Designing a minibinder against phosphoribosylglycinamide formyltransferase

The binder covers a surface of phosphoribosylglycinamide formyltransferase built mostly from loops, where methionine, leucine and valine side chains lie among charged residues.

Target sequence: MKNLGILLSGRGSNFEAIARNVQAGEIPARIAVVISNLPAAPGLARAREMGFDARFIPSKGKEREAYDREVVAALKECQVDIVCLAGFMRVLSPYFVREFPNRILNIHPALLPAFPGMDAQKQALEYGVKLTGCTVHLVDEGVDRGPIVCQAVVPVLDDDTVESLSARILKEEHRIYAEAIRLLVEDRIRVEGRRVIPDQPGGGVAAGARERTVP

Starting binder, 69 residues: EYYSRGPYDLIEKMVDEVTEKLGISEEVTTKILDETLMKVFEMGIETLFLDTFEKELKKVIKRYLKENQ

Modelled complex:
Amino acid sequence: MKNLGILLSGRGSNFEAIARNVQAGEIPARIAVVISNLPAAPGLARAREMGFDARFIPSKGKEREAYDREVVAALKECQVDIVCLAGFMRVLSPYFVREFPNRILNIHPALLPAFPGMDAQKQALEYGVKLTGCTVHLVDEGVDRGPIVCQAVVPVLDDDTVESLSARILKEEHRIYAEAIRLLVEDRIRVEGRRVIPDQPGGGVAAGARERTVP
Amino acid sequence: EYYSRGPYDLIEKMVDEVTEKLGISEEVTTKILDETLMKVFEMGIETLFLDTFEKELKKVIKRYLKENQ
């Protein structure tokens, strides 16, 4: 059974979606710890309500690597195998990334490499794209640059606001984040350079949720 | 060369710069940061976070200064 560590700074709606999929048995893993750098993060309170080990580790006034060493120590104490970022508002240090090579997932509300960084939904609307989406990727030392695990396409409607578009994307975020975590937990992918490739044993059965190729 | 560019790093820097100029202690600076984040989270806004945070921060600091002046 693989252990998940969740990092969040705010509401953590993706964390709640992950937790529901774990409790429903759709993700065959255990949420070993939920960590926030903010004591008032609603996601941290939610984690406590759901009965998870929820920890506040303050970040203010600490050097990035010094803070990350505290977080990594907590993750290692809980024997975390896979780290899931769920609205974590801090960029991870190279130290952190090196401690969990190809074991840190993040979700971004755009079809990377398009619209990296903050307010990706607003960027998409202002650019005028007809299709956008969300991307689950492995975290490397660059922001929004790691190998892509899966993506979902979301239409941009003529009457969309940032709010309505974000809500439509968020539904797909919840779905594909769970799929990506499951793939990692079940050891069904391998990484070759920037490419994430199926790592199916011989005799495997291809099912709908296991197909990652987008034409 | 690797730089901190997440929203929290920008928020923390913004709060520190303003409160340092106003002579506000580190303990009260943390309280202002936490209160501002609390207000933004209560609004349920996950997009345009930096803009919303800055607006609420100004309100919180203005209130603090009025109550302590």

Structures and changes in binding alike come from computer prediction, and none is measured experimentally. Each step changes the current lead, the best binder so far, which at first is the starting design.

Step 1. Problem: What does p.Tyr2His do in the binder's opening loop? Solution: Predicted affinity is about the same, so the current lead stays. Tyr2 has no steady partner, and histidine only grazes target Met118, Val143 and Asp144.

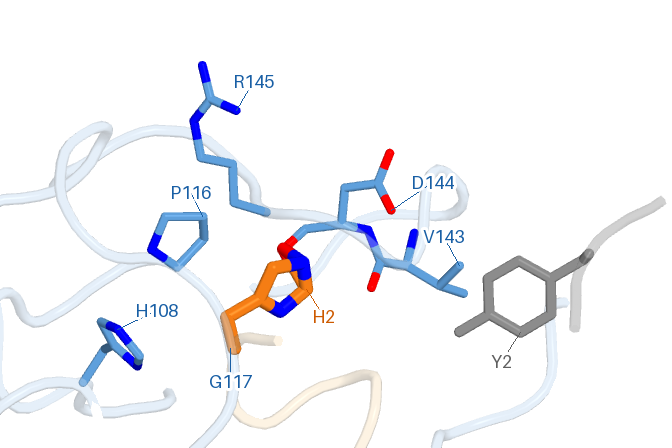
The p.Tyr2His site near target Val143 and Asp144, with the old binder laid onto the new pose (old side chain gray, new one orange, target residues blue). Dashes in these pictures mark polar contacts in a single prediction; only those that persist from model to model count as bonds in the text.

Step 2. Problem: How do p.Tyr3Leu in that loop and p.Glu12Ile in helix 1 fare together? Solution: Predicted binding is weaker. Tyr3 only brushes target Val91, whereas Glu12 rests against target Lys60 and hydrogen-bonds to the Gly61 backbone. The variant cannot be placed reliably, but an isoleucine side chain could not make that bond.

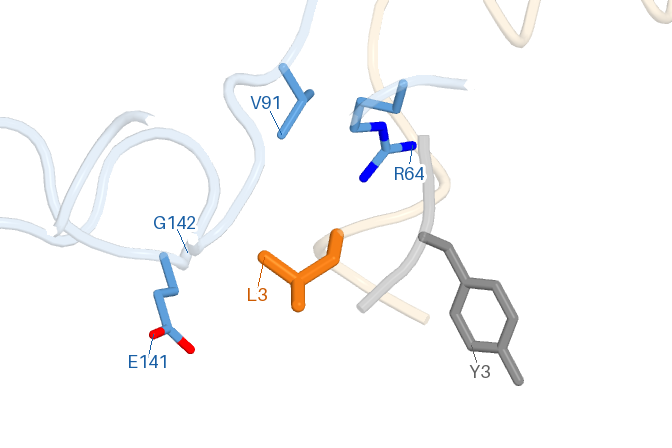
The p.Tyr3Leu site with target Arg64, Val91, Glu141 and Gly142.

Step 3. Problem: What follows from p.Pro7His and p.Glu12Gln, both in helix 1? Solution: The pair comes out behind in the prediction. Pro7 lies against target Met89 and Met118, and glutamine removes the negative charge beside target Lys60. With the new pose uncertain, neither change can be singled out.

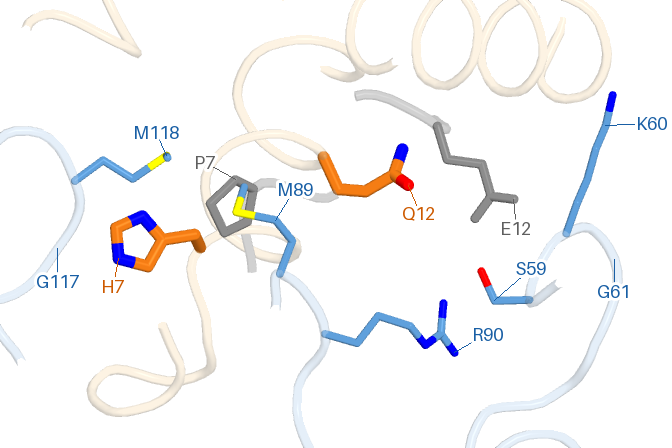
The p.Pro7His and p.Glu12Gln sites with target Lys60, Gly61, Met89 and Met118.

Step 4. Problem: What about p.Tyr8Ala in helix 1 with p.Phe49Asp in helix 3? Solution: Predicted affinity is far lower. Both original rings touch target Met89, and Tyr8 also meets target Leu38 and Arg90. No dependable pose emerges, but stripping nonpolar cover from this patch is a likely cause.

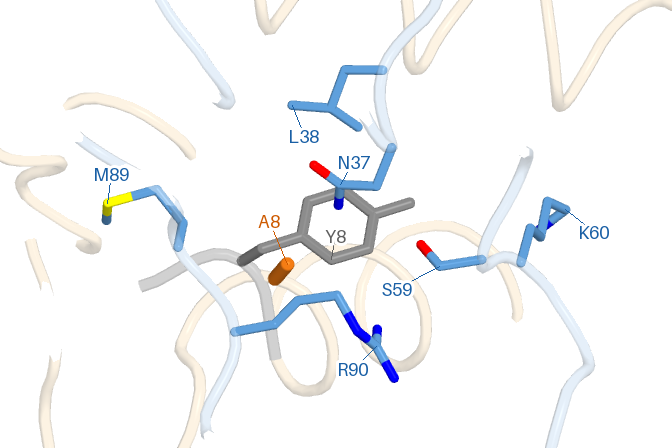
The p.Tyr8Ala site with target Leu38, Met89 and Arg90.

Step 5. Problem: How does the binder respond to p.Tyr2Arg with p.Asp9Ser in helix 1? Solution: Predicted binding is much weaker, with no trustworthy pose. Serine cannot replace the salt bridges from Asp9 to target Arg64 and Arg90, though the new arginine in the opening loop may also contribute.

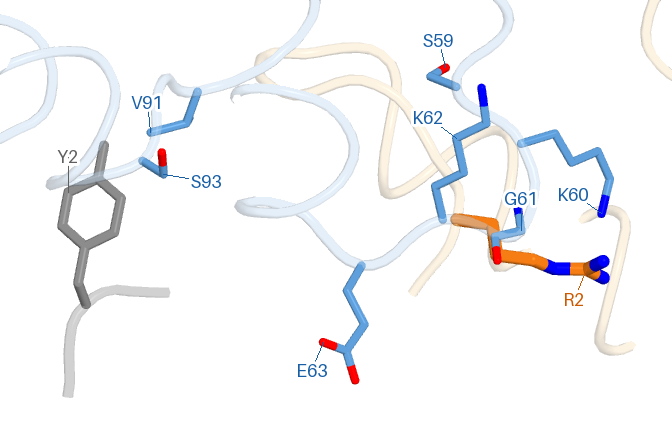
The p.Tyr2Arg variant laid onto the earlier pose, near target Lys60, Lys62 and Glu63.

Step 6. Problem: What does p.Phe49Ile do alone? Solution: Predicted affinity decreases. The variant's placement is uncertain, but since isoleucine is also nonpolar, the contact with target Met89 may depend on the ring's reach or flat shape.

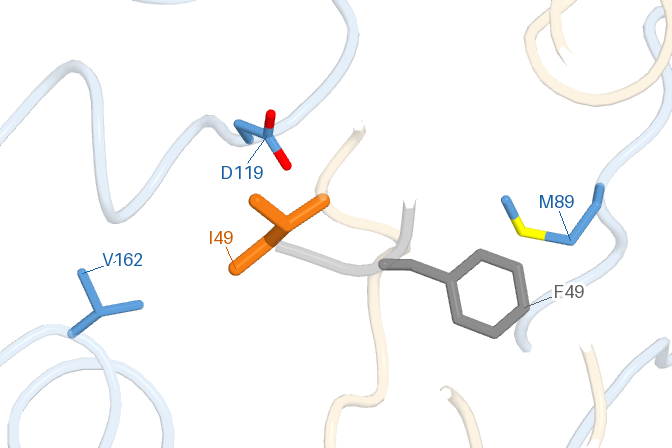
The p.Phe49Ile site with target Met89, Asp119 and Val162.

Step 7. Problem: How does p.Thr47Asn fare in the loop before helix 3? Solution: The modelled interface deteriorates. Thr47 sits against target Val162, which plausibly suits threonine's methyl group better than a polar amide. There is no reliable new pose to confirm this.

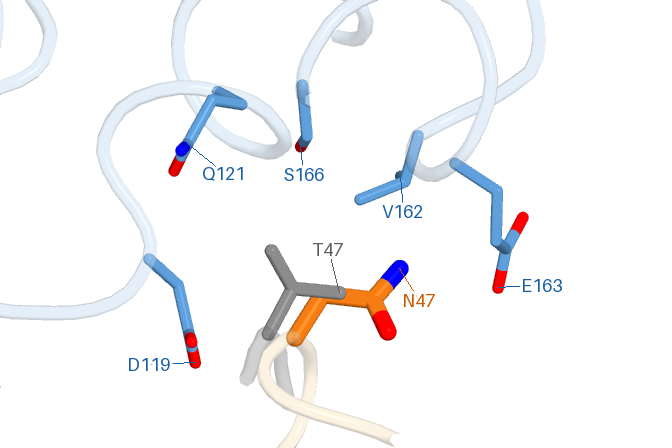
The p.Thr47Asn variant laid onto the earlier pose, near target Val162 and Glu163.

Step 8. Problem: What happens with p.Glu12Gln by itself? Solution: Predicted affinity decreases sharply, and the pose is unresolved. Glutamine keeps glutamate's size and can still hydrogen-bond, so the charge beside target Lys60 probably matters, consistent with step 2. The contacts do not explain why the loss exceeds that in step 3.

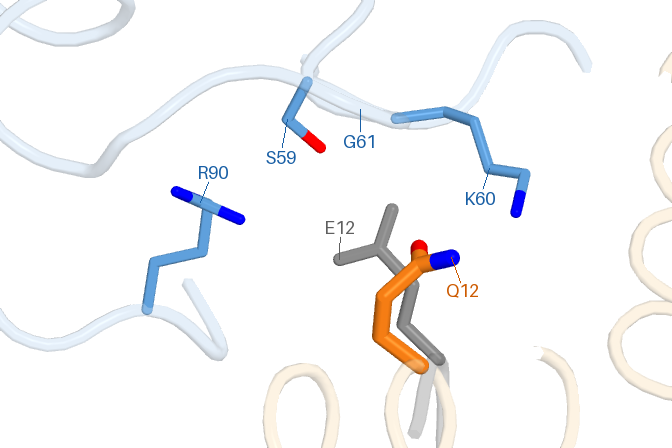
The p.Glu12Gln site with target Lys60, Gly61 and Arg90.

Step 9. Problem: What is the effect of p.Leu48Ser, just before helix 3? Solution: Predicted binding is essentially unchanged, and the current lead stays. The pose shifts and contact with target Lys122 disappears, but the hydrogen bond to target Asp119 survives, as it uses the binder's backbone.

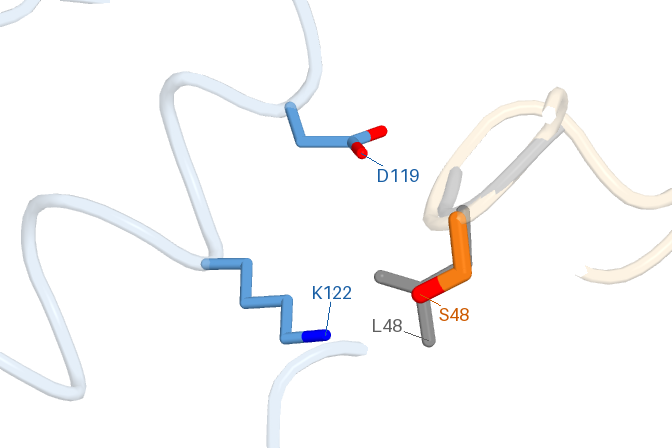
The p.Leu48Ser site with target Asp119 and Lys122.

Step 10. Problem: What comes of p.Asp34Lys in helix 2 with p.Glu46Ser in the following loop? Solution: The variant comes out far behind in the prediction. Asp34 hardly reaches target Pro39, while Glu46 forms a salt bridge with target Arg11. Losing that bridge is a plausible cause, though the paired changes and an uncertain pose leave this open.

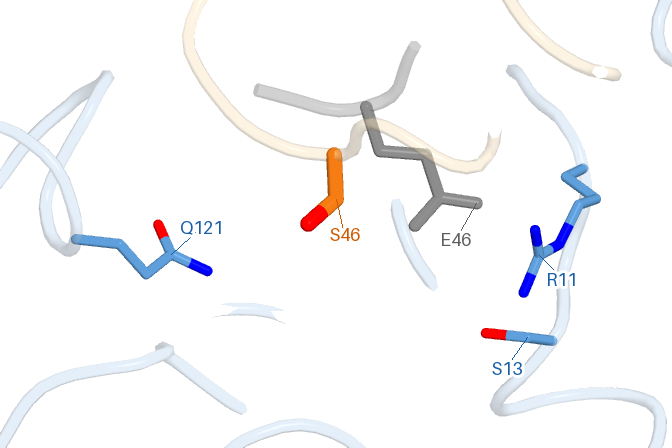
The p.Glu46Ser site with target Arg11, Ser13 and Gln121.

Step 11. Problem: How does p.Pro7Gln fare in helix 1? Solution: Predicted affinity is far higher, and this becomes the current lead. Gln7 still touches target Met89 and Met118 and adds a backbone-to-backbone hydrogen bond with Met89. Proline lacks a backbone NH, so replacing it may permit this pairing; in step 3, p.Glu12Gln may have masked any such benefit. The pose also shifts, bringing binder Glu1 to target Asn14, Gly87 and Glu173. Binder Phe41 loses target Met89, and binder Leu48 loses its bond to target Asp119.

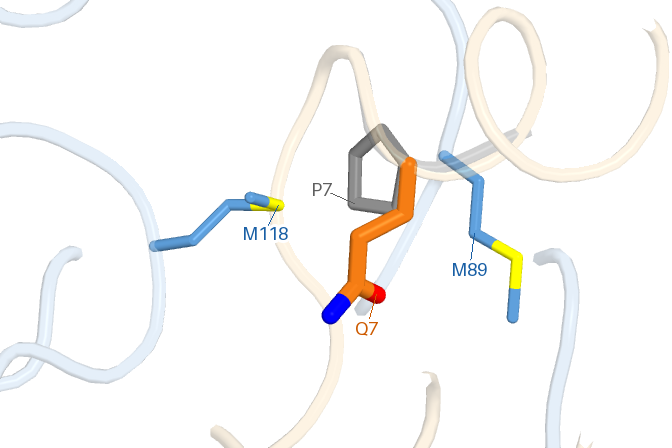
The p.Pro7Gln site with target Met89 and Met118.

Step 12. Problem: What does the loop change p.Glu46Gln do? Solution: The modelled interface deteriorates greatly. Glu46 leans on target Arg11 and pairs with its charge, whereas neutral glutamine finds no lasting contact. This points to the salt bridge and fits step 10.

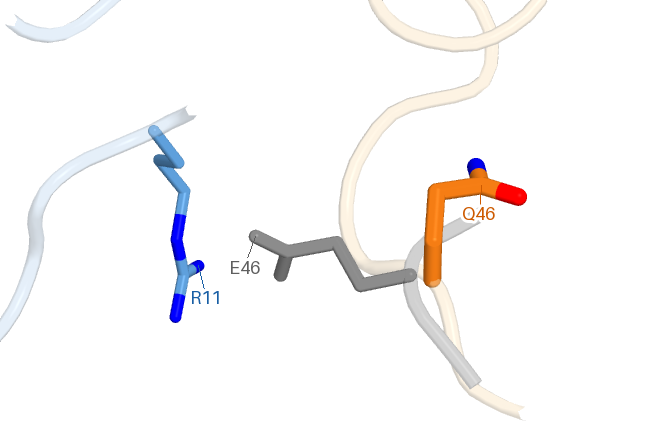
The p.Glu46Gln site with target Arg11.

Step 13. Problem: And p.Gln7Glu? Solution: Predicted affinity is lower. Glutamate keeps the backbone bond and the packing against target Met89 and Met118, so the contacts offer no explanation. A charge may be costly beside these nonpolar side chains.

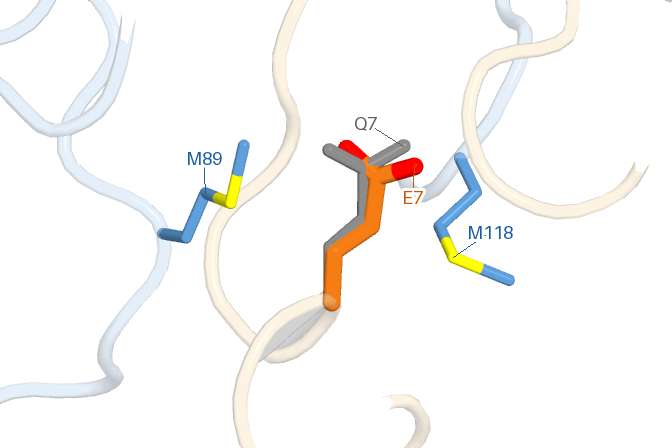
The p.Gln7Glu site with target Met89 and Met118.

Step 14. Problem: How do p.Phe41Leu in helix 2 and the loop change p.Leu48Met fare? Solution: Predicted binding is far weaker. Phe41 nestles among target Gly10, Leu38, Ala40, Ala41 and Pro42, while leucine merely skims Ser9, Gly10 and Leu38. Binder Met48 settles against target Lys122, but binder Tyr3 and Arg5 lose packing. An underfilled patch at position 41 is the likeliest cause, although that change is not tested alone.

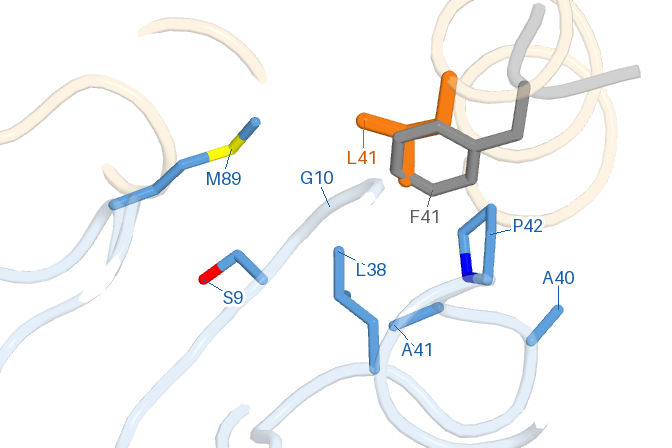
The p.Phe41Leu site with target Gly10, Leu38, Ala40 and Pro42.

Step 15. Problem: What results from p.Tyr8Leu with p.Leu50Ala in helix 3? Solution: Predicted affinity decreases steeply. Leu8 keeps tyrosine's partners, but Ala50 gives up contact with target Met118. Binder Arg5 loses packing and Glu12 loses its bond to target Gly61. New salt bridges from binder Asp9 and Glu12 to target Arg90 apparently cannot compensate. Either smaller side chain could be responsible.

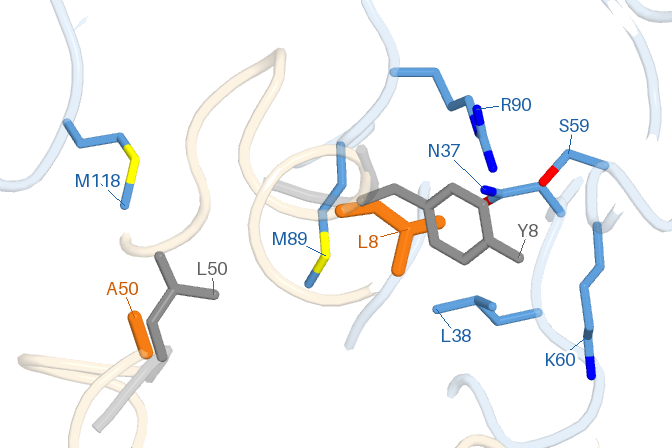
The p.Tyr8Leu and p.Leu50Ala sites with target Leu38, Met89, Arg90 and Met118.

Step 16. Problem: What do p.Asp9Glu and p.Met14Glu do in helix 1? Solution: The modelled interface improves, and both changes enter the current lead. Asp9 has no steady contact by this stage, whereas the longer Glu9 forms a salt bridge with target Arg64, lies against Arg90 and Val91, and hydrogen-bonds to the Val91 backbone. Binder Tyr8 gains a bond to the target Lys60 backbone, and binder Phe41 regains target Met89. Position 14 has no steady partner either way, so the contacts suggest a role for Glu9 without isolating it.

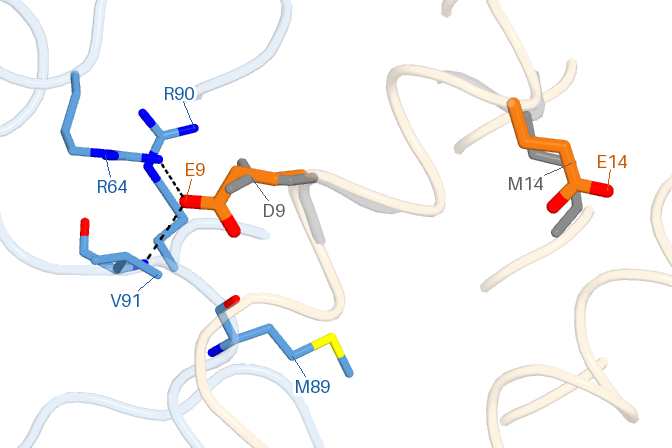
The p.Asp9Glu and p.Met14Glu sites with target Arg64, Arg90 and Val91.

Step 17. Problem: How do the loop changes p.Arg5Gln and p.Thr47Ala fare? Solution: Predicted affinity holds roughly level, so the current lead stays. Gln5 keeps the backbone bond with target Phe88 and adds a hydrogen bond to the Arg90 backbone, but loses the Asp144 salt bridge and contact with Val139 and Val143. Ala47 still touches target Glu163, without threonine's hydrogen bond or its contact with Val162. The contacts leave unclear why these losses cost so little.

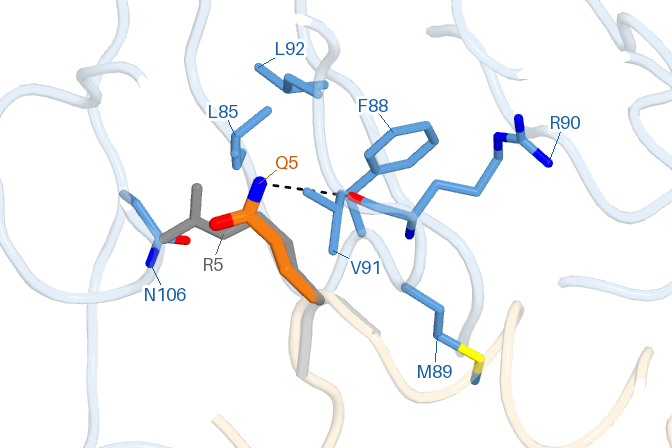
The p.Arg5Gln site with target Leu85, Phe88, Arg90 and Val91.

The best design overall comes from step 16. It carries p.Pro7Gln, p.Asp9Glu and p.Met14Glu, its interface is confidently modelled, and its predicted binding is far stronger than at the start.

Final sequence: EYYSRGQYELIEKEVDEVTEKLGISEEVTTKILDETLMKVFEMGIETLFLDTFEKELKKVIKRYLKENQ

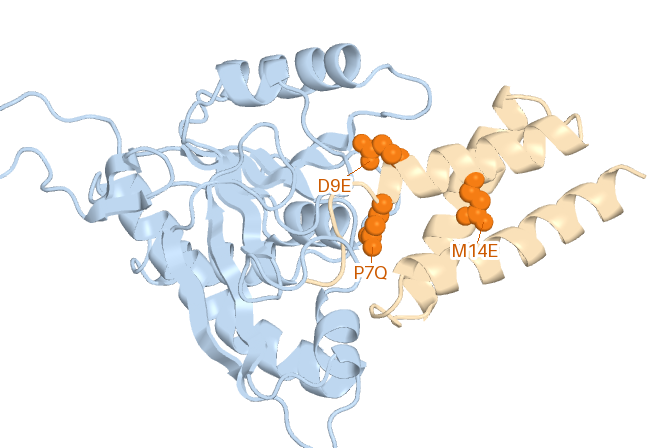
The final complex, with the target pale blue, the binder pale orange and side chains that differ from the start as orange spheres.

The predictions favor a binder whose backbone at positions 5 to 8 pairs with target Phe88 and Met89, with neutral glutamine at position 7 in preference to proline or glutamate. They favor aromatic side chains around target Met89 and Leu38: binder Phe49 and, on the evidence of paired changes, Tyr8 and Phe41. They also favor glutamates facing the target's positive charges, with binder Glu12 at Lys60, Glu46 at Arg11 and probably Glu9 at Arg64. Binder positions 2, 5 and 48 appear more tolerant, and position 47 seems to accept alanine more readily than asparagine. For predicted affinity, the main things to avoid are neutralizing binder Glu12 or Glu46 and shrinking the large side chains that cover the target's nonpolar patches.